The target was a NIPSNAP domain-containing protein from bacteria, possibly one domain of a longer chain.

Target sequence: MDVQFGKLGAALEIIKEWGAEKKKSSGFAKSTGGVVYTGYIGVSAAHIVDEYVFNSLDEFEKALADMAQPQFKPFAERMAQVIIPGTQKWQIFKIIG

The binder was a nanobody, a single antibody domain that grips its target mainly through three loops, CDR1, CDR2 and CDR3.

Starting binder sequence: QVQLVESGGGLVQAGGSLRLSCAASGRTLFIGLMGWFRQAQGKEREFVATIERFYGQTYYTNSVKGRFTISRDDATNTVYLQMNSLKPEDTAIYYCAAKLLGDYSYYGSASAYDYWGQGTQVTVSS

The two are predicted to dock like this:
Amino acid sequence: MDVQFGKLGAALEIIKEWGAEKKKSSGFAKSTGGVVYTGYIGVSAAHIVDEYVFNSLDEFEKALADMAQPQFKPFAERMAQVIIPGTQKWQIFKIIG
Amino acid sequence: QVQLVESGGGLVQAGGSLRLSCAASGRTLFIGLMGWFRQAQGKEREFVATIERFYGQTYYTNSVKGRFTISRDDATNTVYLQMNSLKPEDTAIYYCAAKLLGDYSYYGSASAYDYWGQGTQVTVSS
Repeated sequence: MDVQFGKLGAALEIIKEWGAEKKKSSGFAKSTGGVVYTGYIGVSAAHIVDEYVFNSLDEFEKALADMAQPQFKPFAERMAQVIIPGTQKWQIFKIIG
Repeated sequence: QVQLVESGGGLVQAGGSLRLSCAASGRTLFIGLMGWFRQAQGKEREFVATIERFYGQTYYTNSVKGRFTISRDDATNTVYLQMNSLKPEDTAIYYCAAKLLGDYSYYGSASAYDYWGQGTQVTVSS
């Protein structure tokens, strides 16, 4: 996802707070994730990646379903104010080795 | 499999209102966008509105901004299109569409959407 000009710091703080709540009160606690990075070479510095690793697709599905819980809604609303619309991208990979 | 069922279409006088509903069923947890396209007789299917599941961001074609409002009920996997101040040019078959998690850059393109409803007719008389 891409962040509006001057909003990168705000976006990273929201992701940090949201990530802590995900680990505390959702199926994301079963993930090894919460790795956040931005673009460096060949990718915009305003591009944020939030990466999680799950042991199965079912664990990922349950974690996603938990995002409907009311404690997560304020984080999603705050992020929506700083993201450039239409830049969200989901990539799901299977780890082979 | 995802199934989409629209309801709420009908005949209405210009200046009136309608609310369309689209209920999603099946394996809905990987739906990322749900929205509406419309097709007037003799025209190509065109984007109307879509809503992003997790951030709640909404997107509208310019001709409906300020008149139409898209919303989502997470508990029922249902998307609504509130259509106010209807005009004769809003007459079309309205299709619900769903896109799985992925690249949202082409949210206004019908080819980006993975599942489609059967359509509901909206007719606006003068």

Residues in both chains are counted straight along the sequences shown, not by an antibody numbering scheme. The structures and the outcomes below are all computed: each verdict is a structure prediction model's view of the interface, not a laboratory measurement.

The site on the target combined helices and a loop. The helices offered a mostly greasy surface, including Trp18, Leu57, Phe60, Leu64, Ala65, Met67, Ala76, Met79 and Ala80, with two acids, Asp58 and Glu61, among them. The loop ran from Ile83 through Pro85, Gly86, Gln88 and Lys89 to Trp90.

In the starting model, CDR1 of the binder lay on the helices: Arg27 formed a salt bridge with target Glu61, Leu29 touched Glu61 and Ala65, and Phe30 sat against Leu57, Phe60, Glu61 and Leu64. In CDR2, Phe54 met Leu64, Met67 and Trp90, Tyr55 met Trp18, Ala76, Met79, Ile83 and Gln88, Gln57 met Ala80 and Gln88, and Tyr59 met Pro85 and Gly86. CDR3 followed the loop, with Leu101 against Phe60, Trp90 and Ile92, Asp103 against Lys89, and Tyr107 against Gly86. The backbones of Gly102 and Tyr104 hydrogen-bonded to those of Trp90 and Gln88. Each mutant below was judged against the running best, which at first was this starting design.

The first mutant carried one CDR3 substitution, tyrosine 104 to asparagine. It scored level with the running best, which was kept. Tyr104 had rested on target Gln88 and Trp90 while its backbone bonded to Gln88. Asn104 kept the backbone bond and the Gln88 contact but lost Trp90, and Phe54 elsewhere lost Met67. Probably the aromatic ring had been adding little at this position.

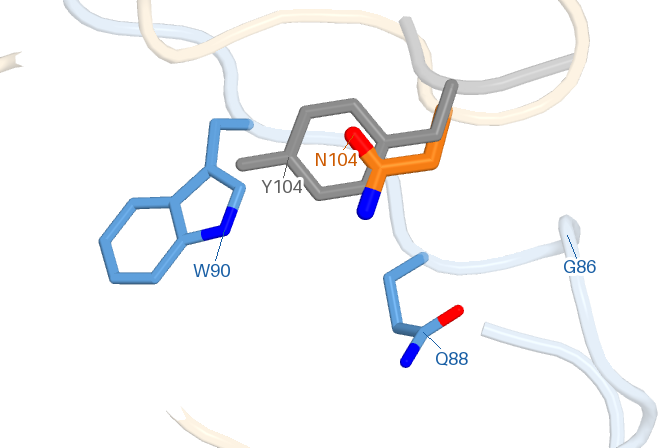
Tyrosine 104 to asparagine in the binder, with target residues Gly86, Gln88 and Trp90; the old side chain is gray, the new one orange and the target blue. Here and below, any dashes link polar atoms that lie close in one sampled model; the text goes by what most predictions agree on, which may be fewer bonds.

The next mutant had tyrosine 104 to arginine. It scored far below the running best, which stayed in place. The tyrosine's contacts with target Gln88 and Trp90 could not be compared with new ones, because the model placed Arg104 without confidence. One plausible reason is charge: target Lys89 is close by in the loop, and two positive groups repel.

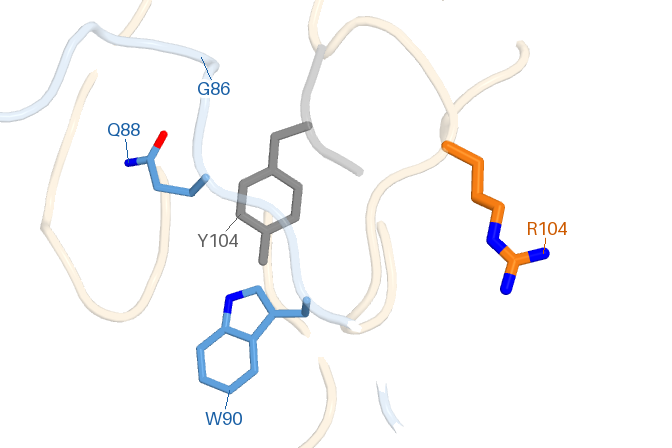
Tyrosine 104 to arginine, laid onto the earlier design's pose, near target Gly86, Gln88 and Trp90.

Two substitutions came together in the following mutant: arginine 27 to glutamate in CDR1 and tyrosine 104 to glutamate in CDR3. The pair was predicted to be harmless, neither gain nor loss, and was not carried forward. Glu27 gave up the salt bridge with target Glu61 and found no lasting partner. Glu104 kept the backbone bond and the contact with Gln88, losing Trp90. An acid at 104 may sit more easily near Lys89 than a base does, though the paired test cannot show what each change did alone.

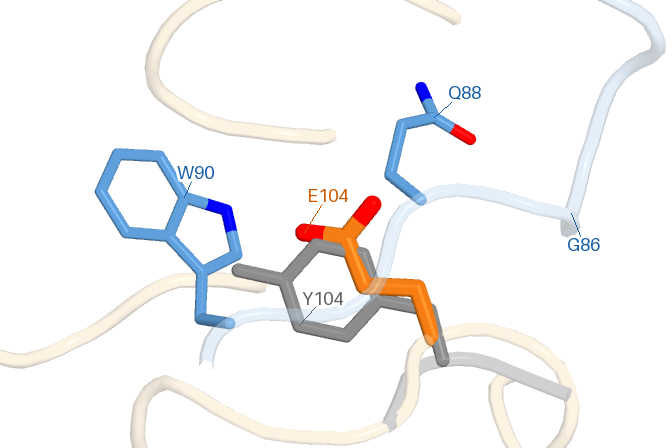
Tyrosine 104 to glutamate, shown with target Gly86, Gln88 and Trp90.

Glutamate 52 to threonine, in CDR2, was the next substitution. The mutant was inferior by the score, and the running best was unchanged. Glu52 had made only marginal contact with target Gln88, and Thr52 was not placed confidently. Threonine is shorter and uncharged, which may have cost some reach or polarity, but so slight a contact does not really explain the predicted loss.

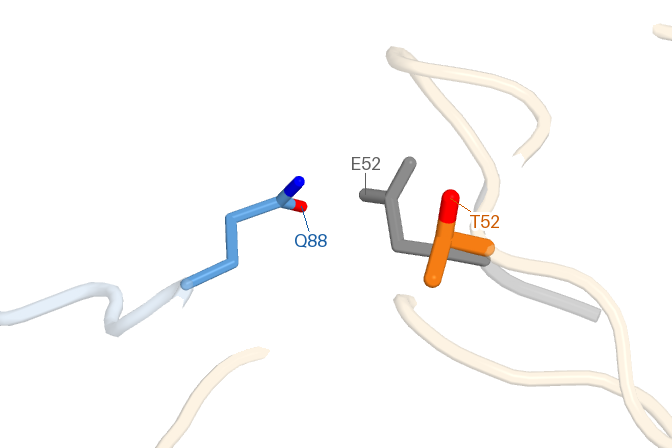
Glutamate 52 to threonine, beside target Gln88.

Another mutant replaced arginine 27 with proline. By the score it matched the running best, which was retained. Arg27 had paired with target Glu61; Pro27 held no steady contact with the target at all. The salt bridge therefore seemed to add little in this model, perhaps because a charged pair at a surface can be satisfied by water instead.

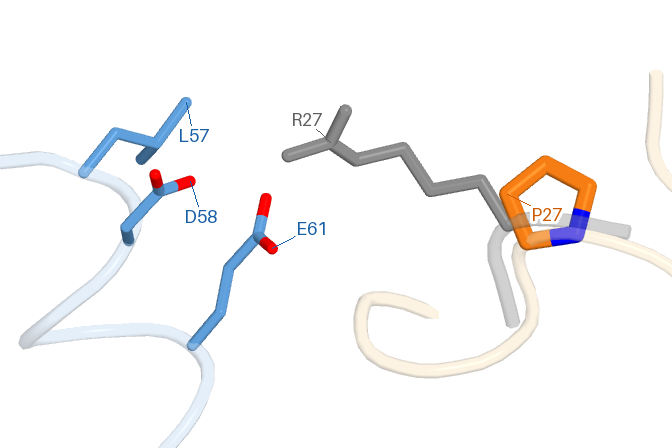
Arginine 27 to proline, with target Leu57, Asp58 and Glu61.

The same position then took arginine 27 to glutamine. This mutant was expected to bind about as well as the running best, and it was not adopted. Gln27 kept the polarity but lost the charge, and with it the bridge to target Glu61. Small gains appeared elsewhere, Leu29 touching Leu64 and Tyr55 touching Met1. As with proline, losing the charged pair was not penalized.

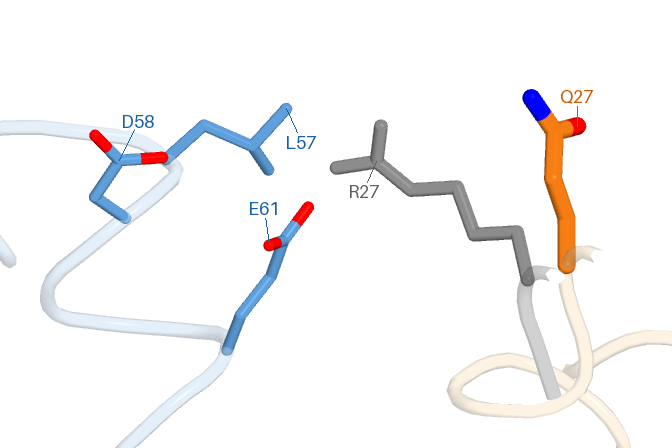
Arginine 27 to glutamine, with target Leu57, Asp58 and Glu61.

In CDR3, tyrosine 107 to arginine followed. The score barely distinguished this mutant from the running best, which remained the reference. Tyr107 had lain against target Gly86, and Arg107 only grazed it. Gln57 also lost Ala80, and the backbone bond between Tyr104 and Gln88 disappeared. Glycine has no side chain to grip, so the tyrosine may have had little to lose there.

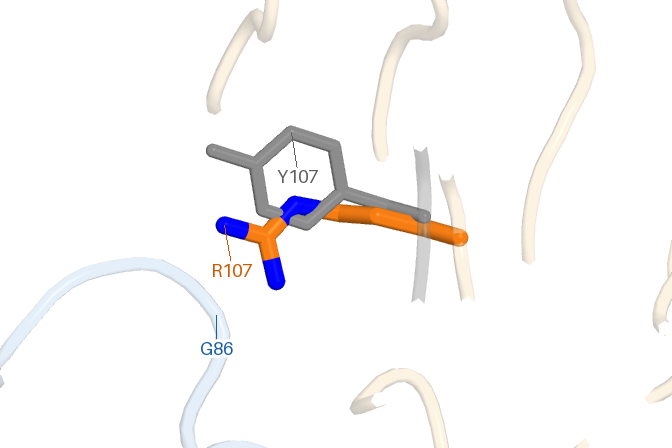
Tyrosine 107 to arginine, near target Gly86.

Leucine 29 to asparagine, in CDR1, was tried next. This mutant was superior by the score and became the running best. Leu29 had touched target Glu61 and Ala65; Asn29 kept both contacts and added a hydrogen bond to Glu61. A greasy side chain cannot answer an acid, whereas an amide can, which probably accounts for the predicted gain. Asp74 of the binder also came to touch Ala68.

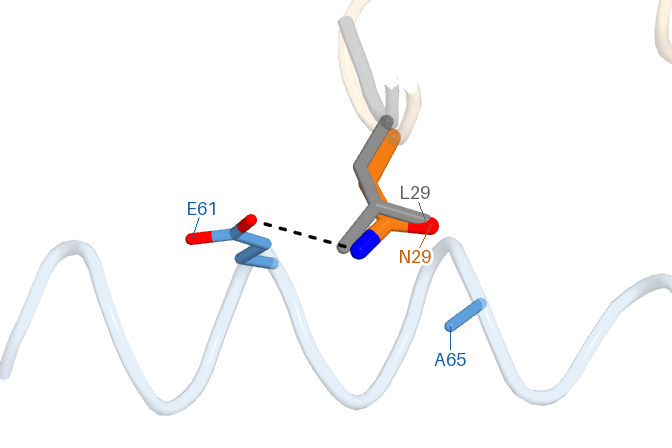
Leucine 29 to asparagine, with target Glu61 and Ala65.

On that background, glycine 102 in CDR3 was changed to leucine. The mutant was expected to be a weaker binder, so the running best stood. The backbone bond between position 102 and target Trp90 survived. Arg27 gained a salt bridge with Asp58, but Tyr59 lost its packing against Pro85 and Gly86. A bulky side chain where there had been none may have disturbed the fit of the surrounding loops.

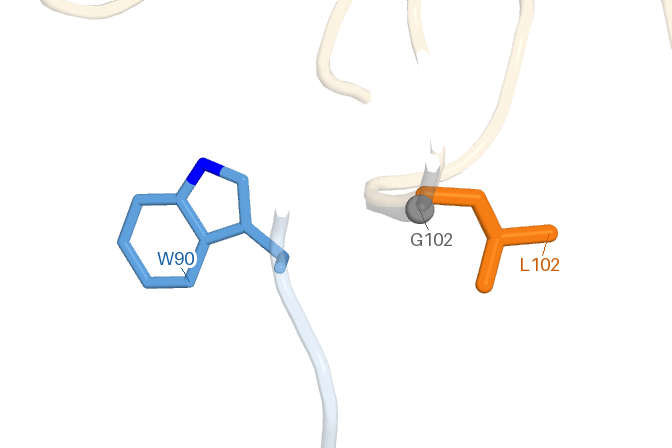
Glycine 102 to leucine, next to target Trp90.

The next substitution, glutamine 57 to tryptophan, was in CDR2. It brought no predicted change in either direction and was set aside. Gln57 had touched target Ala80 and hydrogen-bonded to Gln88. Trp57 spread over Ala80, Ile83, Pro85 and Gln88 but lost the hydrogen bond, while Tyr59 let go of Pro85 and Leu101 of Ile92. Greater greasy contact may simply have offset the lost polar one.

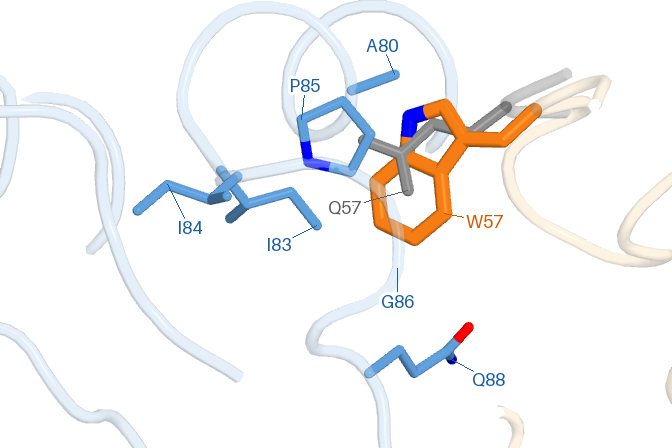
Glutamine 57 to tryptophan, with target Ala80, Ile83, Ile84, Pro85, Gly86 and Gln88.

Tyrosine 104 to lysine was then tested. The mutant scored below the running best, which was kept. In this background Tyr104 touched target Gln88 and Trp90. Lys104 touched Gly86 and Gln88 and even gained a hydrogen bond to Gln88, while Tyr59 lost its hydrogen bond to Gly86. A second positive side chain had fared badly here, which again fits repulsion from Lys89.

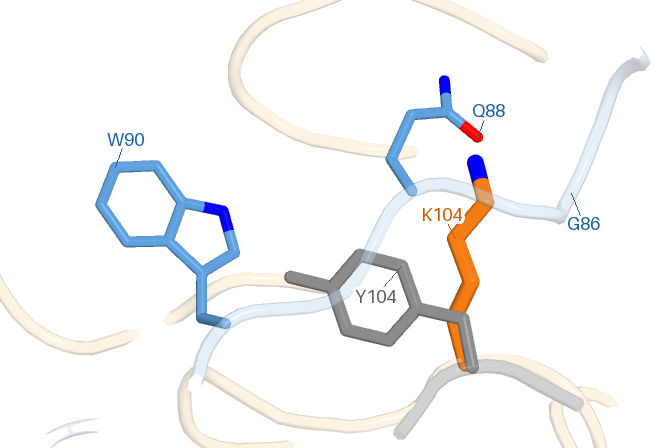
Tyrosine 104 to lysine, with target Gly86, Gln88 and Trp90.

Leucine 101 to phenylalanine, also in CDR3, came next. A predicted loss followed, and the running best did not change. Leu101 had been touching target Trp90 and Ile92; Phe101 touched those two plus Phe60 and Leu64. More contacts did not mean a better score. The contacts themselves do not say why, though the larger, rigid ring may have fitted less comfortably.

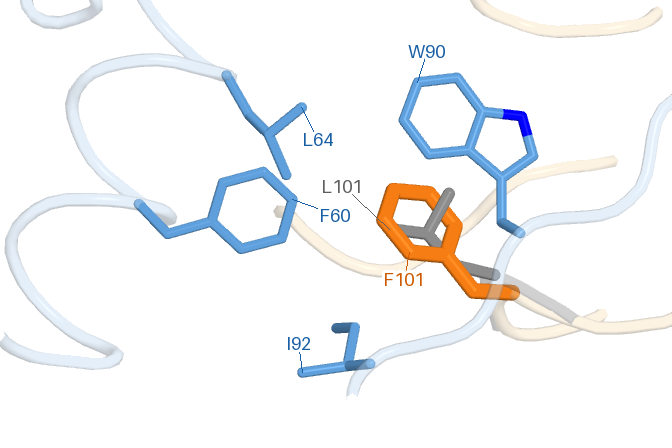
Leucine 101 to phenylalanine, with target Phe60, Leu64, Trp90 and Ile92.

Two CDR2 substitutions were then combined: arginine 53 to tyrosine and glutamine 57 to aspartate. Together they were predicted to be harmful, and the running best was kept. Arg53 had only brushed target Leu64 and Ala65, and Tyr53 found nothing steady. Asp57 kept the hydrogen bond to Gln88 but lost Ala80. A shorter, charged side chain suits a greasy alanine poorly, but the blame cannot be divided between the two changes.

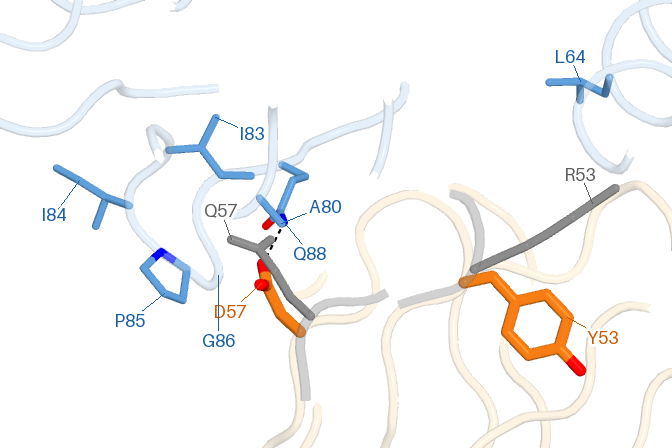
Glutamine 57 to aspartate and arginine 53 to tyrosine, with target Leu64, Ala80, Ile83, Ile84, Pro85, Gly86 and Gln88.

The following mutant had leucine 101 to alanine. The predicted loss was large, and the running best stayed. Ala101 still touched target Trp90 but no longer Ile92, and Phe54 lost Met67. Cutting a leucine back to a single methyl group removes much of its greasy surface, a likely reason for the drop.

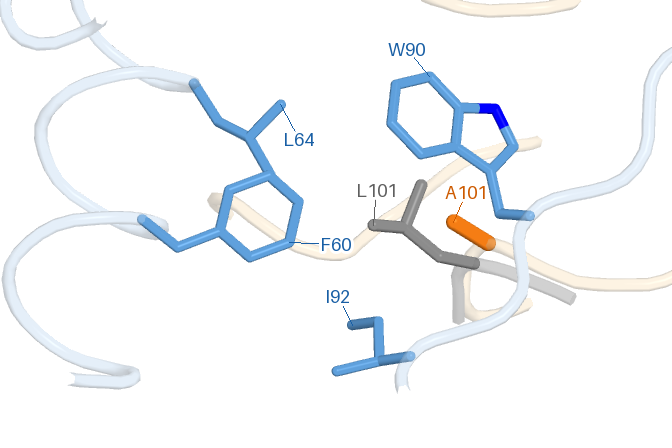
Leucine 101 to alanine, with target Phe60, Leu64, Trp90 and Ile92.

In CDR2, tyrosine 59 was replaced by methionine. The mutant scored above the running best and took its place. Tyr59 had touched target Pro85 and Gly86 and hydrogen-bonded to the backbone of Gly86; Met59 kept only Pro85. Elsewhere, Glu52 now touched Gln88, Gln57 reached Pro85, and Leu101 regained Phe60, though Gln57 lost its bond to Gln88. A flexible, greasy side chain may suit proline well, but the local contacts alone would not have foretold a gain.

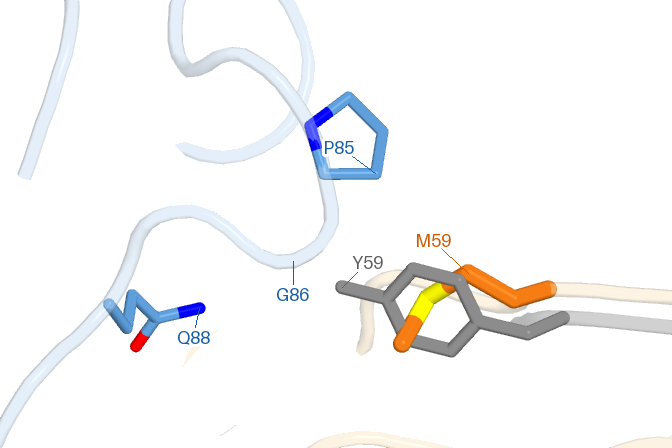
Tyrosine 59 to methionine, with target Pro85, Gly86 and Gln88.

Next, tyrosine 55 to leucine in CDR2 was paired with tyrosine 104 to aspartate in CDR3. The double mutant was expected to be a stronger binder and became the running best. Tyr55 had touched target Met1, Trp18, Ile83 and Gln88; Leu55 gave up Met1 and gained Met79 and Ala80. Asp104 kept Gly86, Gln88 and the backbone bond to Gln88, but not Trp90. Glu52 gained a hydrogen bond to Gln88, while Leu101 lost Phe60 and Ile92. Leucine's greasy chain matches its new neighbors, and an acid is compatible with nearby Lys89, but neither change was tested alone.

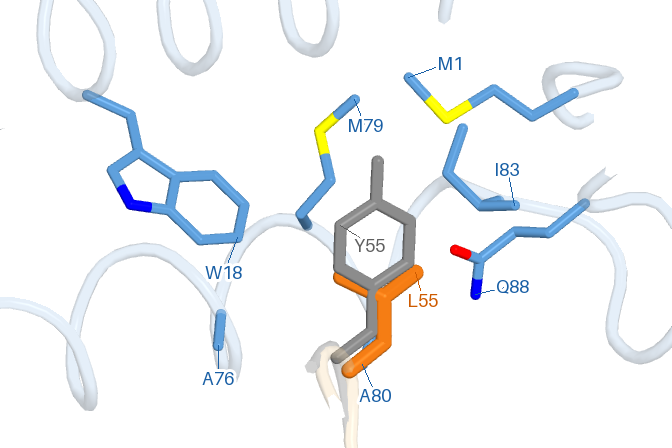
Tyrosine 55 to leucine, with target Met1, Trp18, Ala76, Met79, Ala80, Ile83 and Gln88.

Leucine 101 to histidine was the next change. This mutant was inferior by the score, leaving the running best in place. Leu101 and His101 both touched target Trp90, so the contact list hardly separates them. The likelier difference is polarity, since histidine is less at home than leucine against a greasy surface.

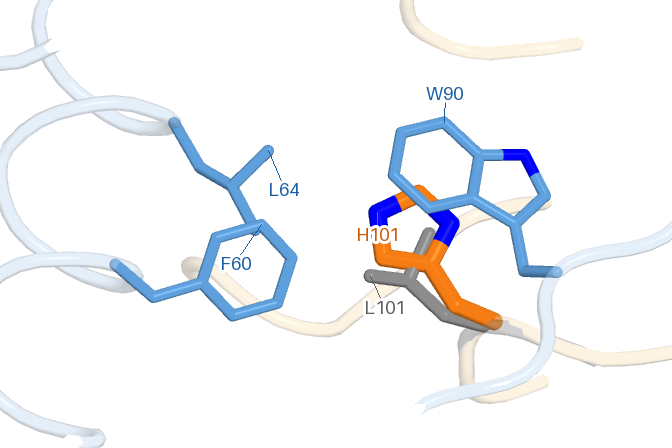
Leucine 101 to histidine, with target Phe60, Leu64 and Trp90.

Another double mutant joined phenylalanine 30 to histidine in CDR1 with glutamine 57 to arginine in CDR2. It scored far below the running best, which was retained. Phe30 had covered target Leu57, Phe60, Glu61 and Leu64, while Gln57 had touched Ala80 and Pro85 and hydrogen-bonded to the backbone of Ala80 and Ile83. Neither new side chain was placed with confidence. Swapping a greasy ring for a polar one is a plausible cost, but the shares of the two changes remain unknown.

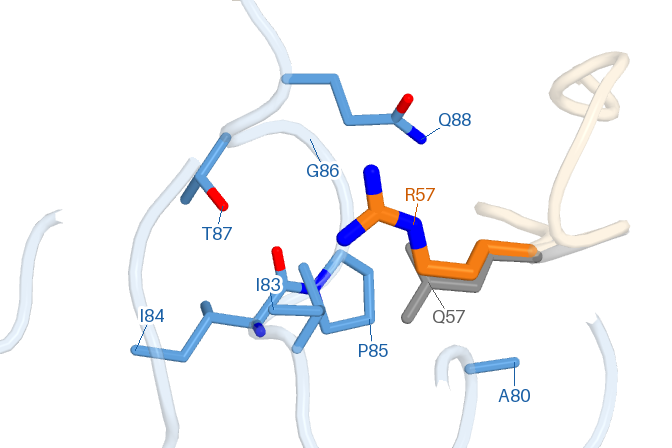
Glutamine 57 to arginine, laid onto the earlier design's pose, with target Ala80, Ile83, Ile84, Pro85, Gly86, Thr87 and Gln88.

A further pair put glycine in place of leucine 55 and phenylalanine in place of leucine 101. The result was a large predicted loss, and the running best was unchanged. Leu55 had touched target Trp18, Met79, Ala80, Ile83 and Gln88, and Leu101 had touched Trp90; the model placed neither replacement confidently. Glycine has no side chain to fill that greasy patch, though phenylalanine 101, already unfavorable by itself on an earlier background, may have contributed.

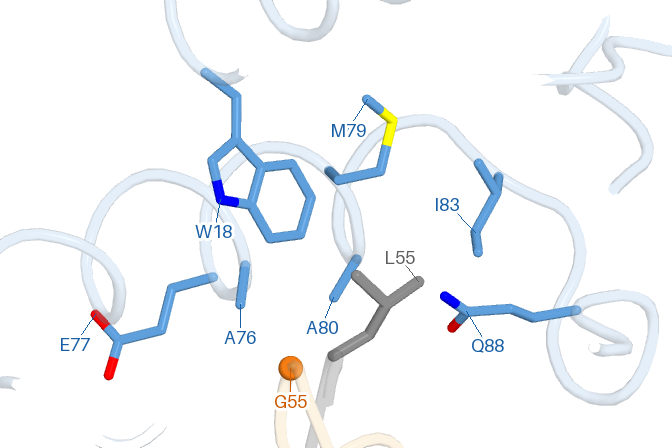
Leucine 55 to glycine, with target Trp18, Ala76, Glu77, Met79, Ala80, Ile83 and Gln88.

That was the last mutant. The overall best was therefore the design carrying asparagine 29, leucine 55, methionine 59 and aspartate 104, and it scored far above the starting design, with a confidently modelled interface.

Final binder sequence: QVQLVESGGGLVQAGGSLRLSCAASGRTNFIGLMGWFRQAQGKEREFVATIERFLGQTMYTNSVKGRFTISRDDATNTVYLQMNSLKPEDTAIYYCAAKLLGDDSYYGSASAYDYWGQGTQVTVSS

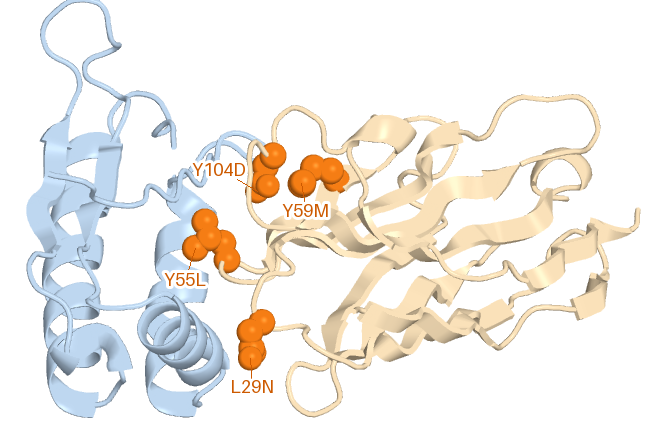
The whole final complex, with the target pale blue, the binder pale orange and the side chains that differ from the start as orange spheres.

What the predictions favor for this target is a greasy core with polar groups placed where the target can answer them. Position 101, against Trp90, wants leucine: phenylalanine, alanine and histidine all scored worse, so size and greasiness both seem to matter. Position 55, facing Trp18, Met79, Ala80 and Ile83, appears to want a greasy side chain such as leucine, and position 30, over Leu57, Phe60 and Leu64, probably wants its phenylalanine, but the evidence at both comes only from paired changes.

At position 29, an amide that can hydrogen-bond to Glu61 is favored over leucine. At 59, beside Pro85, methionine is favored over tyrosine. Position 104 should avoid positive charge: arginine and lysine both lost, whereas asparagine was neutral, glutamate was neutral in a pair, and aspartate was part of a winning pair. Glycine 102 and glutamate 52 are best left alone on present evidence, the latter for reasons the contacts only partly show. Position 57 accepted tryptophan, while aspartate and arginine appeared only in losing pairs, so charge there is a risk rather than a proven fault.

Arginine 27 and tyrosine 107 look free to vary, at least in the starting design, where their replacements changed little. The broader caution is that counting contacts is not enough: phenylalanine 101 touched more of the target and scored worse, while methionine 59 touched less and scored better.